# An antibody Fv against a lasso peptide biosynthesis protein

Our target is a lasso peptide biosynthesis protein from Falsiroseomonas.

Target sequence: MILAQARRFLETVWPEWHAERGRPLPAIPSTGTCGRSACFLQRVLAEAGQEARIRHGWFLAPGRPPARHAWVESTGLILDLTADQFGAPPLLGCPAPDARYRPGTDTADPSFQAARAVAVAAIWPRWQAATFLQSGGHPPG

Starting heavy (HC) and light (LC) chains, each numbered sequentially: VH: QVQLKESGPGILQPSQTLSLTCSFSGFSLSTSKMIVSWIRQPSGKGLEWLAHIIADDYKVYNPSLKSRLKISKDTSNNQVFLKITSVDTADTATYYCVQWKGNYWGQGTSVTVSS VL: DIVLTQSPGSLAVSLGQRATISCRASESLAGLRGNALHWYQQKPGQPPKLLIYRASNRASGIPDRFSGSGSRTDFTLTINPVEADDVATYYCQQVLGLPLTFGAGTKLEIK

This is the structural model for those sequences.
């Protein structure tokens, strides 16, 4: 359920990220957001006590050229909230390795990592508010 | 103890702008986290969520009314505001503010839009 | 938008008997903290009062004759035994997604 909640939340964010970059909203809003979206999911999992890392590489689909992609790996699973940009299901969780995912060298420049962290930090209070509303005004403990 | 109190015009005419104020006591907007919504209820009918604002000044609006709504806060005076432009008789309702941290509701303020 | 369908719209129950109110969601309300559904009681001229949060947890000061159950899409508020003070309208609310939405309400009366 955490993946579905993270995806639902990101769907409210993606239009803002495209607008911030001066881009029109694509037909599939997840398009071009995989780096920031993976960074967000990694933080969601880490704050829930689940080790997770961001992977970079290519997404492979029949009839499409390989596309640069970023996703999350945790506990032997590939977790991807933005594969629908490539015609895959919007919510993927599958055992690693998977034929659709080809890991590459980590090409994350420190400035790209910093920019992703800033983007996630900016939306983090909204994520916390959304999850807190589910508590009914009674935080744990 | 936390208390919320709404205030508003009571009666206004169509096309005017409705301005509502939610005043807090027992809870400081300047030093505390907040998630505050406005919710309305027409007489004898159900509840409709309008908007909320969080401490980082992020604002969310009900899409059905988004173009007419403006939510804001004044942390130094411990107040949250809602404006609804171009009101119509369909905006006649009791308006509540709600602090979701603790699930505190104001008593509501009655607004009538009369032609 | 997540639609909440309450049933019945109204009911009349004898003092001391059981009242059962249903809320059905148009999609699963399973969230990070459990089921993201709350129940409120509203008496005339008063704001709604939280009874049950996250489907089954009683709010502070709520008597144990109020209970909530259900999961995902189907939820129930039970009042047993019904007392005269329970005459009110009851609402379910989902907090899984925005906009926040409420059921249409169920009015409880004493026979």
């Amino acid at each position: 359920m955490i993946l579905a909640q993270a995806r639902r939340f990101l769907e409210t964010v993606w239009p803002e990220w495209h607008a911030e970059r001066g881009r029109p909203l694509p037909a599939i809003p997840s398009t071009g957001t995989c780096g920031r979206s993976a960074c967000f999911l990694q933080r969601v999992l880490a704050e829930a006590g689940q080790e997770a890392r961001i992977r970079h590489g290519w997404f492979l689909a029949p009839g499409r050229p390989p596309a640069r992609h970023a996703w999350v790996e945790s506990t032997g699973l590939i977790l991807d909230l933005t594969a629908d940009q490539f015609g895959a299901p919007p919510l993927l969780g599958c055992p690693a390795p998977d034929a659709r995912y080809r890991p590459g060298t980590d090409t994350a420049d420190p400035s790209f990592q910093a920019a992703r962290a800033v983007a996630v930090a900016a939306i983090w209070p909204r994520w916390q508010a959304a999850t807190f509303l589910q508590s009914g005004g009674h935080p744990p403990g | 103890q936390v208390q919320l109190k709404e205030s508003g015009p009571g009666i206004l005419q169509p096309s005017q702008t409705l301005s509502l104020t939610c005043s807090f006591s027992g809870f400081s907007l300047s030093t505390s986290k907040m998630i505050v919504s406005w919710i309305r209820q027409p007489s004898g009918k159900g509840l409709e969520w309008l908007a909320h604002i969080i401490a980082d000044d992020y604002k969310v609006y009900n899409p059905s009314l988004k173009s007419r709504l403006k939510i804001s806060k004044d942390t130094s005076n411990n107040q949250v505001f809602l404006k609804i432009t171009s009101v119509d008789t369909a905006d006649t309702a009791t308006y509540y503010c709600v602090q979701w941290k603790g699930n505190y509701w104001g008593q509501g303020t009655s607004v009538t839009v009369s032609s | 938008d997540i639609v909440l369908t309450q049933s019945p719209g109204s009911l009349a129950v004898s003092l001391g008997q059981r009242a059962t109110i249903s809320c059905r969601a148009s999609e699963s309300l399973a969230g990070l903290r459990g089921n993201a559904l709350h129940w409120y009681q509203q008496k005339p001229g008063q704001p709604p009062k939280l009874l049950i949060y996250r489907a089954s947890n009683r709010a502070s000061g709520i008597p144990d004759r109020f209970s909530g159950s259900g999961s995902r899409t189907d939820f129930t508020l039970t009042i047993n035994p019904v007392e005269a003070d329970d005459v009110a309208t009851y609402y379910c609310q989902q907090v899984l997604g925005l906009p926040l939405t409420f059921g249409a309400g169920t009015k409880l009366e004493i026979k």

Every structure and outcome here is a computational prediction, with no experiment behind it.

## The target's helices and the loops facing them

We begin with HC I35V + I54L and LC G97V + P99Y. HC I35, in CDR-H1, touches target A129, F132 and L133, while HC I54, in CDR-H2, meets P125. The LC pair, in CDR-L3, has no steady contacts. This set is predicted to outperform the starting design and becomes our reference, the best design so far.

HC V35 loses target A129, but HC L54 picks it up. LC V97 reaches target R8 and T12, and LC Y99 touches T12 and hydrogen-bonds to R126. The wider footprint plausibly helps, though we cannot credit any single mutation.

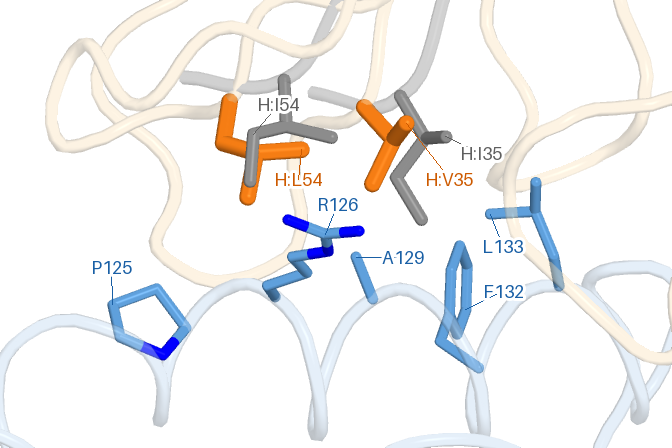
HC I35V + I54L near target P125, A129, F132 and L133, with old side chains gray, new ones orange and target residues blue. Throughout, dashed lines are the polar contacts of just the one model drawn; the text counts only contacts that most of the models share.

Round two is LC N35Y + L98F. LC N35, in CDR-L1, has no stable partner; LC L98 lies against target R126, A129 and A130. Predicted binding is reduced, so the reference stays. LC Y35 finds no partner either, LC F98 touches target A130 and L133, and CDR-H2 loses P125. Either mutation could be responsible.

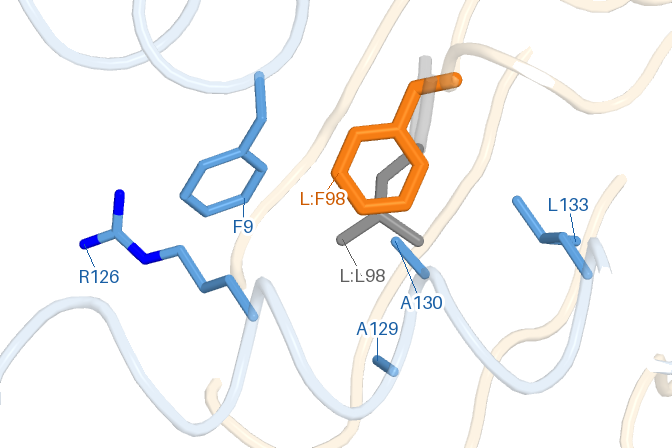
LC L98F beside target R126, A129, A130 and L133.

Next comes LC G31F, at a CDR-L1 glycine that grazes target M1, Q5 and Q134. In predicted binding, this variant is about level with the reference, which we keep. The ring rests against target Q5 and Q134, but LC L32 loses its backbone hydrogen bond to Q134, perhaps cancelling the gain.

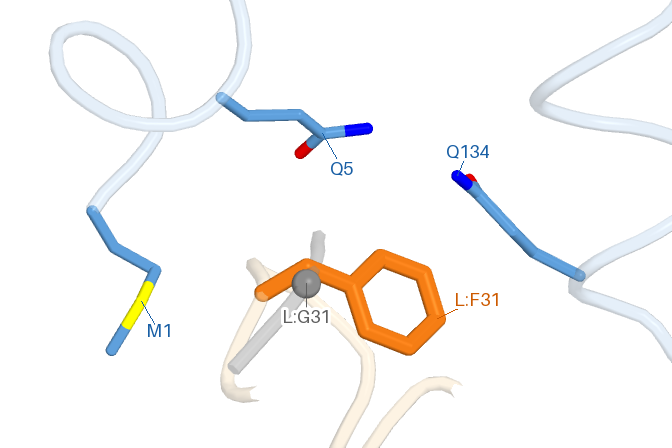
LC G31F with target M1, Q5 and Q134.

Round four combines LC G31F + L96N + L98F. We know the old contacts at LC 31 and 98; LC L96 touches target R8 and makes backbone hydrogen bonds to Q5 and Q134. Adding these mutations should tighten modelled binding, and all three go forward.

LC N96 hydrogen-bonds to target R8, and LC F31 covers Q5, T131 and Q134. LC F98 keeps the leucine's partners and adds target L133. A polar group beside arginine and rings along the helices make chemical sense, but this round cannot separate their contributions.

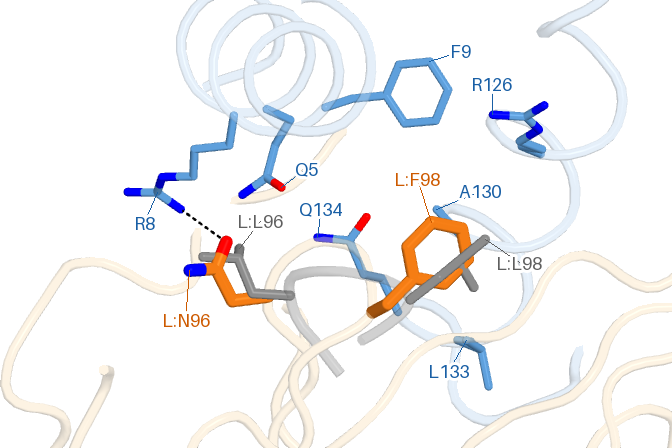
LC L96N + L98F among target Q5, R8, R126, A130 and L133.

## Around target R8, R126 and L133

Now take HC H52F with LC F31V + Y53G. HC H52 touches target L133, LC F31 spans Q5, T131 and Q134, and framework residue LC Y53 meets H138. With these in place, predicted binding falls sharply, and we discard them. HC F52 retains target L133, but LC V31 loses T131 and LC G53 loses H138. Removing two aromatic rings may leave too much surface uncovered.

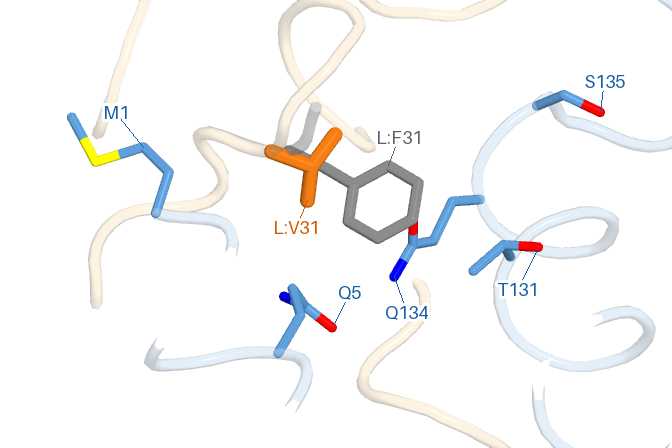
LC F31V near target Q5, T131 and Q134.

Round six is HC Y58F, at a CDR-H2 tyrosine lying against target R126. The variant is expected to bind more strongly and becomes the reference. The ring keeps target R126 and adds T12, while LC A30 gains a backbone hydrogen bond to Q5. Shedding the hydroxyl may let the ring settle closer without burying a polar group.

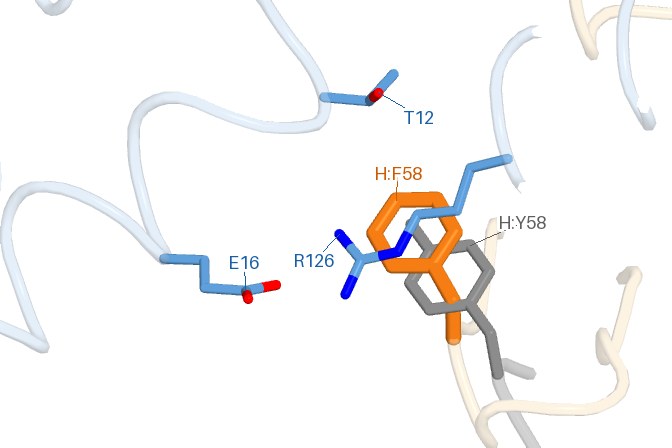
HC Y58F with target T12, E16 and R126.

We turn to LC N96Y, where the asparagine now only brushes target Q5 and R8. The prediction puts this mutant far below the reference, so asparagine stays. The tyrosine meets target Q5, but the LC A30 hydrogen bond disappears, along with HC contacts from H52 to target L133 and from L54 to A129. Other contacts form, so the reason is uncertain; the bulky ring may shift the whole fit.

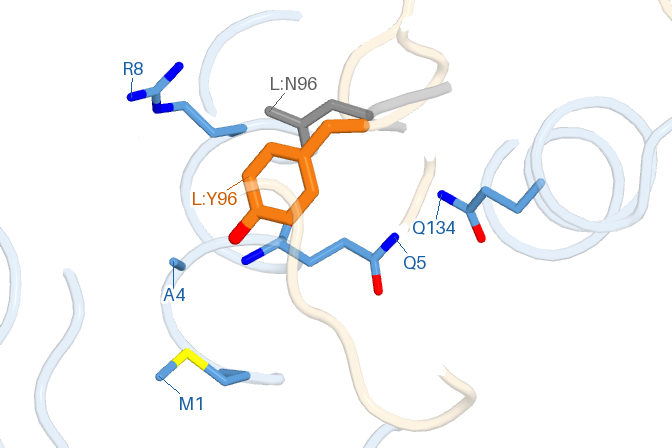
LC N96Y beside target Q5 and R8.

Round eight, HC V35I, restores the original residue where valine scarcely reaches target A129. Computed binding is essentially unchanged, and we keep the reference. Isoleucine makes fuller contact with target A129, but LC L100 loses L133, which may make this an even trade.

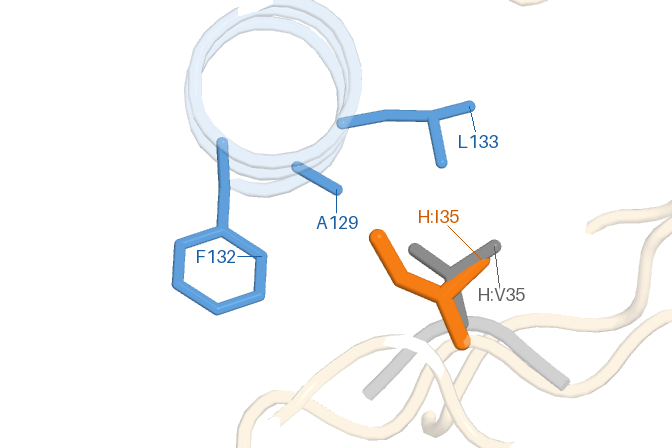
HC V35I near target A129, F132 and L133.

Next we have LC F31G + R33Y + V97N. In this reference, LC F31 touches target Q134 and S135, LC R33 meets P140, and LC V97 sits against Q5, R8 and F9. The variant is a weaker predicted binder and is set aside.

LC Y33 spreads over target T131, S135, P139 and P140. However, LC G31 makes only glancing contacts, and LC N97 keeps just target R8. Lost nonpolar packing may outweigh what the tyrosine adds.

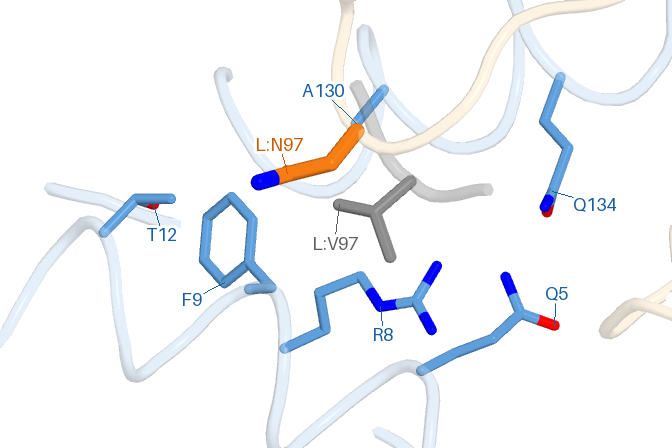
LC V97N facing target Q5, R8 and F9.

Round ten pairs HC V35I with LC L100M. The valine is at the edge of target A129, and the CDR-L3 leucine touches L133. Together they should make binding tighter in the model, and this becomes the reference.

HC I35 now covers target A129, F132 and L133, while LC M100 holds L133. Since HC V35I alone made little difference, the gain probably depends on the methionine, by itself or in partnership. Its flexible chain may let both residues share target L133.

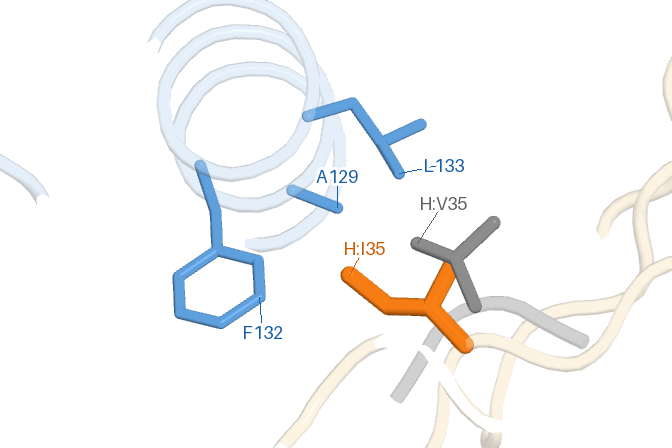
HC V35I against target A129, F132 and L133.

## Where CDR-L3 and CDR-H2 meet target F9 and R126

Consider HC I35V + D56S with LC F98Y. HC I35 has the contacts we just saw, HC D56 forms a salt bridge with target R126, and LC F98 touches F9, R126 and A130. With this set in place, computed binding falls, so the reference stands.

HC V35 keeps only target L133, and HC S56 has no steady partner. LC Y98 stays against target F9 and A130, adds L133 and hydrogen-bonds to the R126 backbone. The lost charge pair and thinner packing are plausible causes, though neither is isolated.

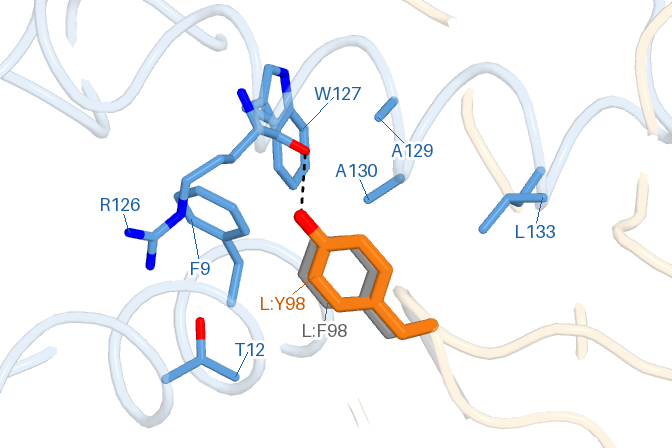
LC F98Y among target F9, R126, A130 and L133.

Round twelve is LC V97H. The valine contacts target Q5, R8 and F9, with a backbone hydrogen bond to Q134. This variant is expected to bind much less strongly, and valine stays. Histidine keeps the hydrogen bond and trades target Q5 for T12, but neighbouring LC F98 loses F9 and R126. The larger, polar ring seems to dislodge its neighbour.

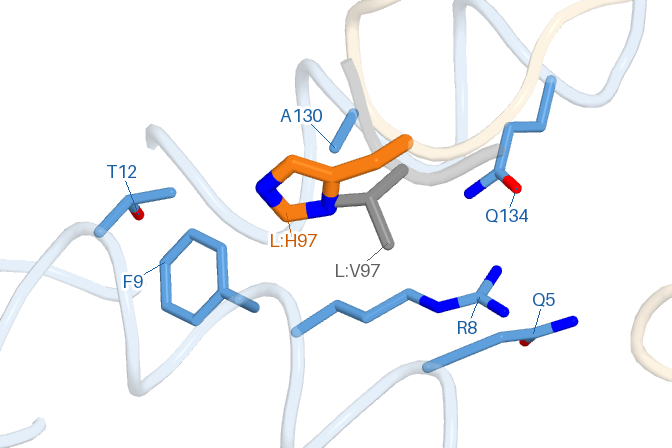
LC V97H with target Q5, R8, F9 and T12.

Then LC F98L replaces the ring spanning target F9, R126 and A130. It underperforms the reference in the prediction, so we keep phenylalanine. Leucine reaches only target A130, and LC M100 loses L133. This single mutation suggests that, in this background, the ring helps by bridging two target helices.

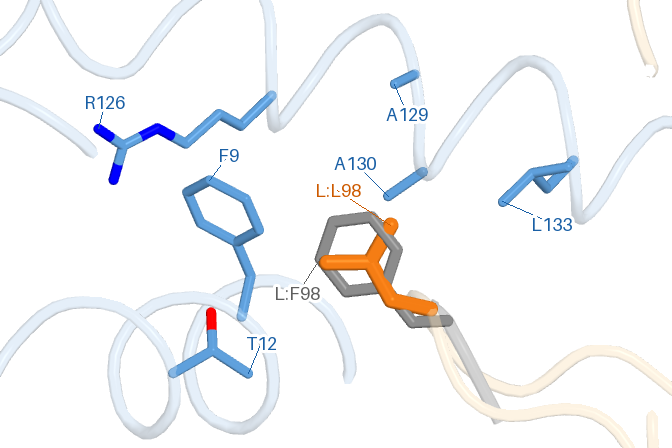
LC F98L near target F9, R126 and A130.

Round fourteen is HC L54E + F58R with LC F98R. All three old residues touch target R126; HC L54 also meets A129, HC F58 meets T12, and LC F98 meets F9 and A130. Predicted binding is greatly reduced, and the reference stays.

HC E54 keeps only target A129, HC R58 puts positive charge beside R126, and LC R98 merely grazes T12. The HC D56 salt bridge also goes. Repulsion and lost hydrophobic contact probably both contribute.

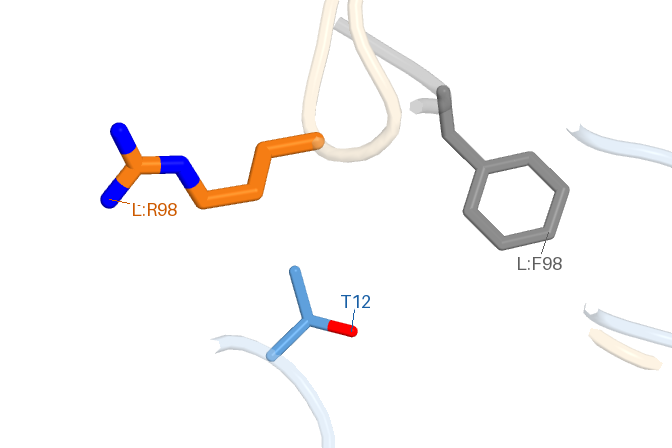
LC F98R near target T12, with the old binder laid onto the new pose.

Round fifteen, HC F58Y + LC F98E, changes the same two rings flanking target R126. The variant is a far weaker predicted binder, and we leave it behind. HC Y58 hydrogen-bonds to target R126 but loses T12, LC E98 touches only T12, and the HC D56 salt bridge breaks. The mutations share the outcome, but neither charge tried at LC 98 preserves the ring's contacts.

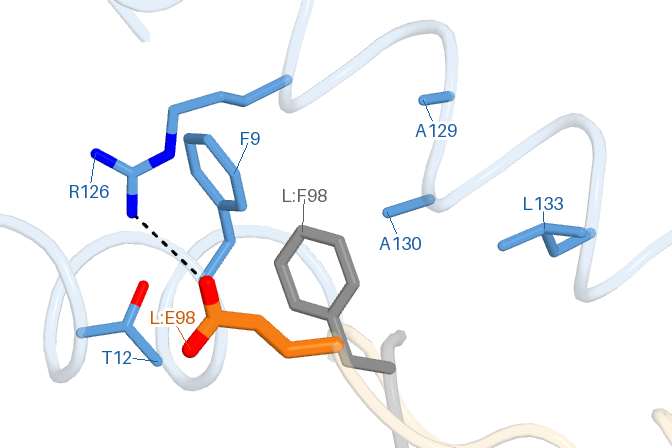
LC F98E with target F9, T12, R126 and A130.

## What the target asks of a binder

The best design comes from round ten, carrying HC I54L + Y58F and LC G31F + L96N + G97V + L98F + P99Y + L100M. It is predicted to bind far better than the start, with a confidently modelled interface.

Its sequence: VH: QVQLKESGPGILQPSQTLSLTCSFSGFSLSTSKMIVSWIRQPSGKGLEWLAHILADDFKVYNPSLKSRLKISKDTSNNQVFLKITSVDTADTATYYCVQWKGNYWGQGTSVTVSS VL: DIVLTQSPGSLAVSLGQRATISCRASESLAFLRGNALHWYQQKPGQPPKLLIYRASNRASGIPDRFSGSGSRTDFTLTINPVEADDVATYYCQQVNVFYMTFGAGTKLEIK

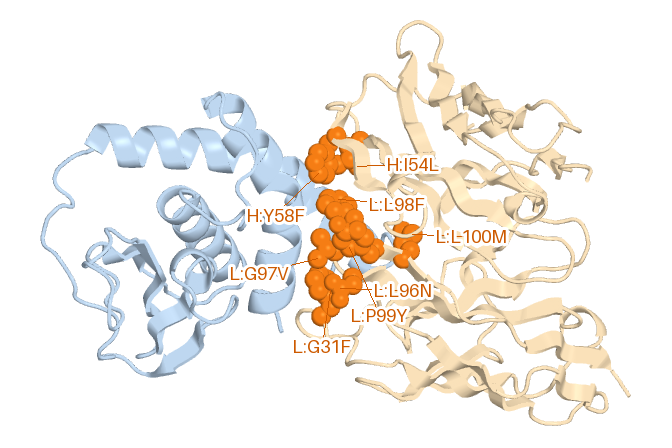
The whole final complex, with the target pale blue, the binder pale orange and side chains that differ from the start as orange spheres.

The predictions favor a mostly hydrophobic grip on the target's helices. Single mutations give the clearest preferences: phenylalanine at LC 98 across target F9, R126 and A130; phenylalanine at HC 58 against T12 and R126; compact valine at LC 97 against Q5, R8 and F9; and modestly sized asparagine at LC 96 beside R8.

With less direct support, they favor nonpolar HC I35 and LC M100 around target L133, HC L54 against A129, and acidic HC D56 paired with R126. Aromatic LC F31 and Y53 cover target Q134 and H138, although the ring at LC 31 offers no gain by itself.

They argue against bulky rings at LC 96 or 97, leucine or a charge at LC 98, and positive charge facing target R126. Above all, they favor side chains that add contact while leaving their neighbours seated.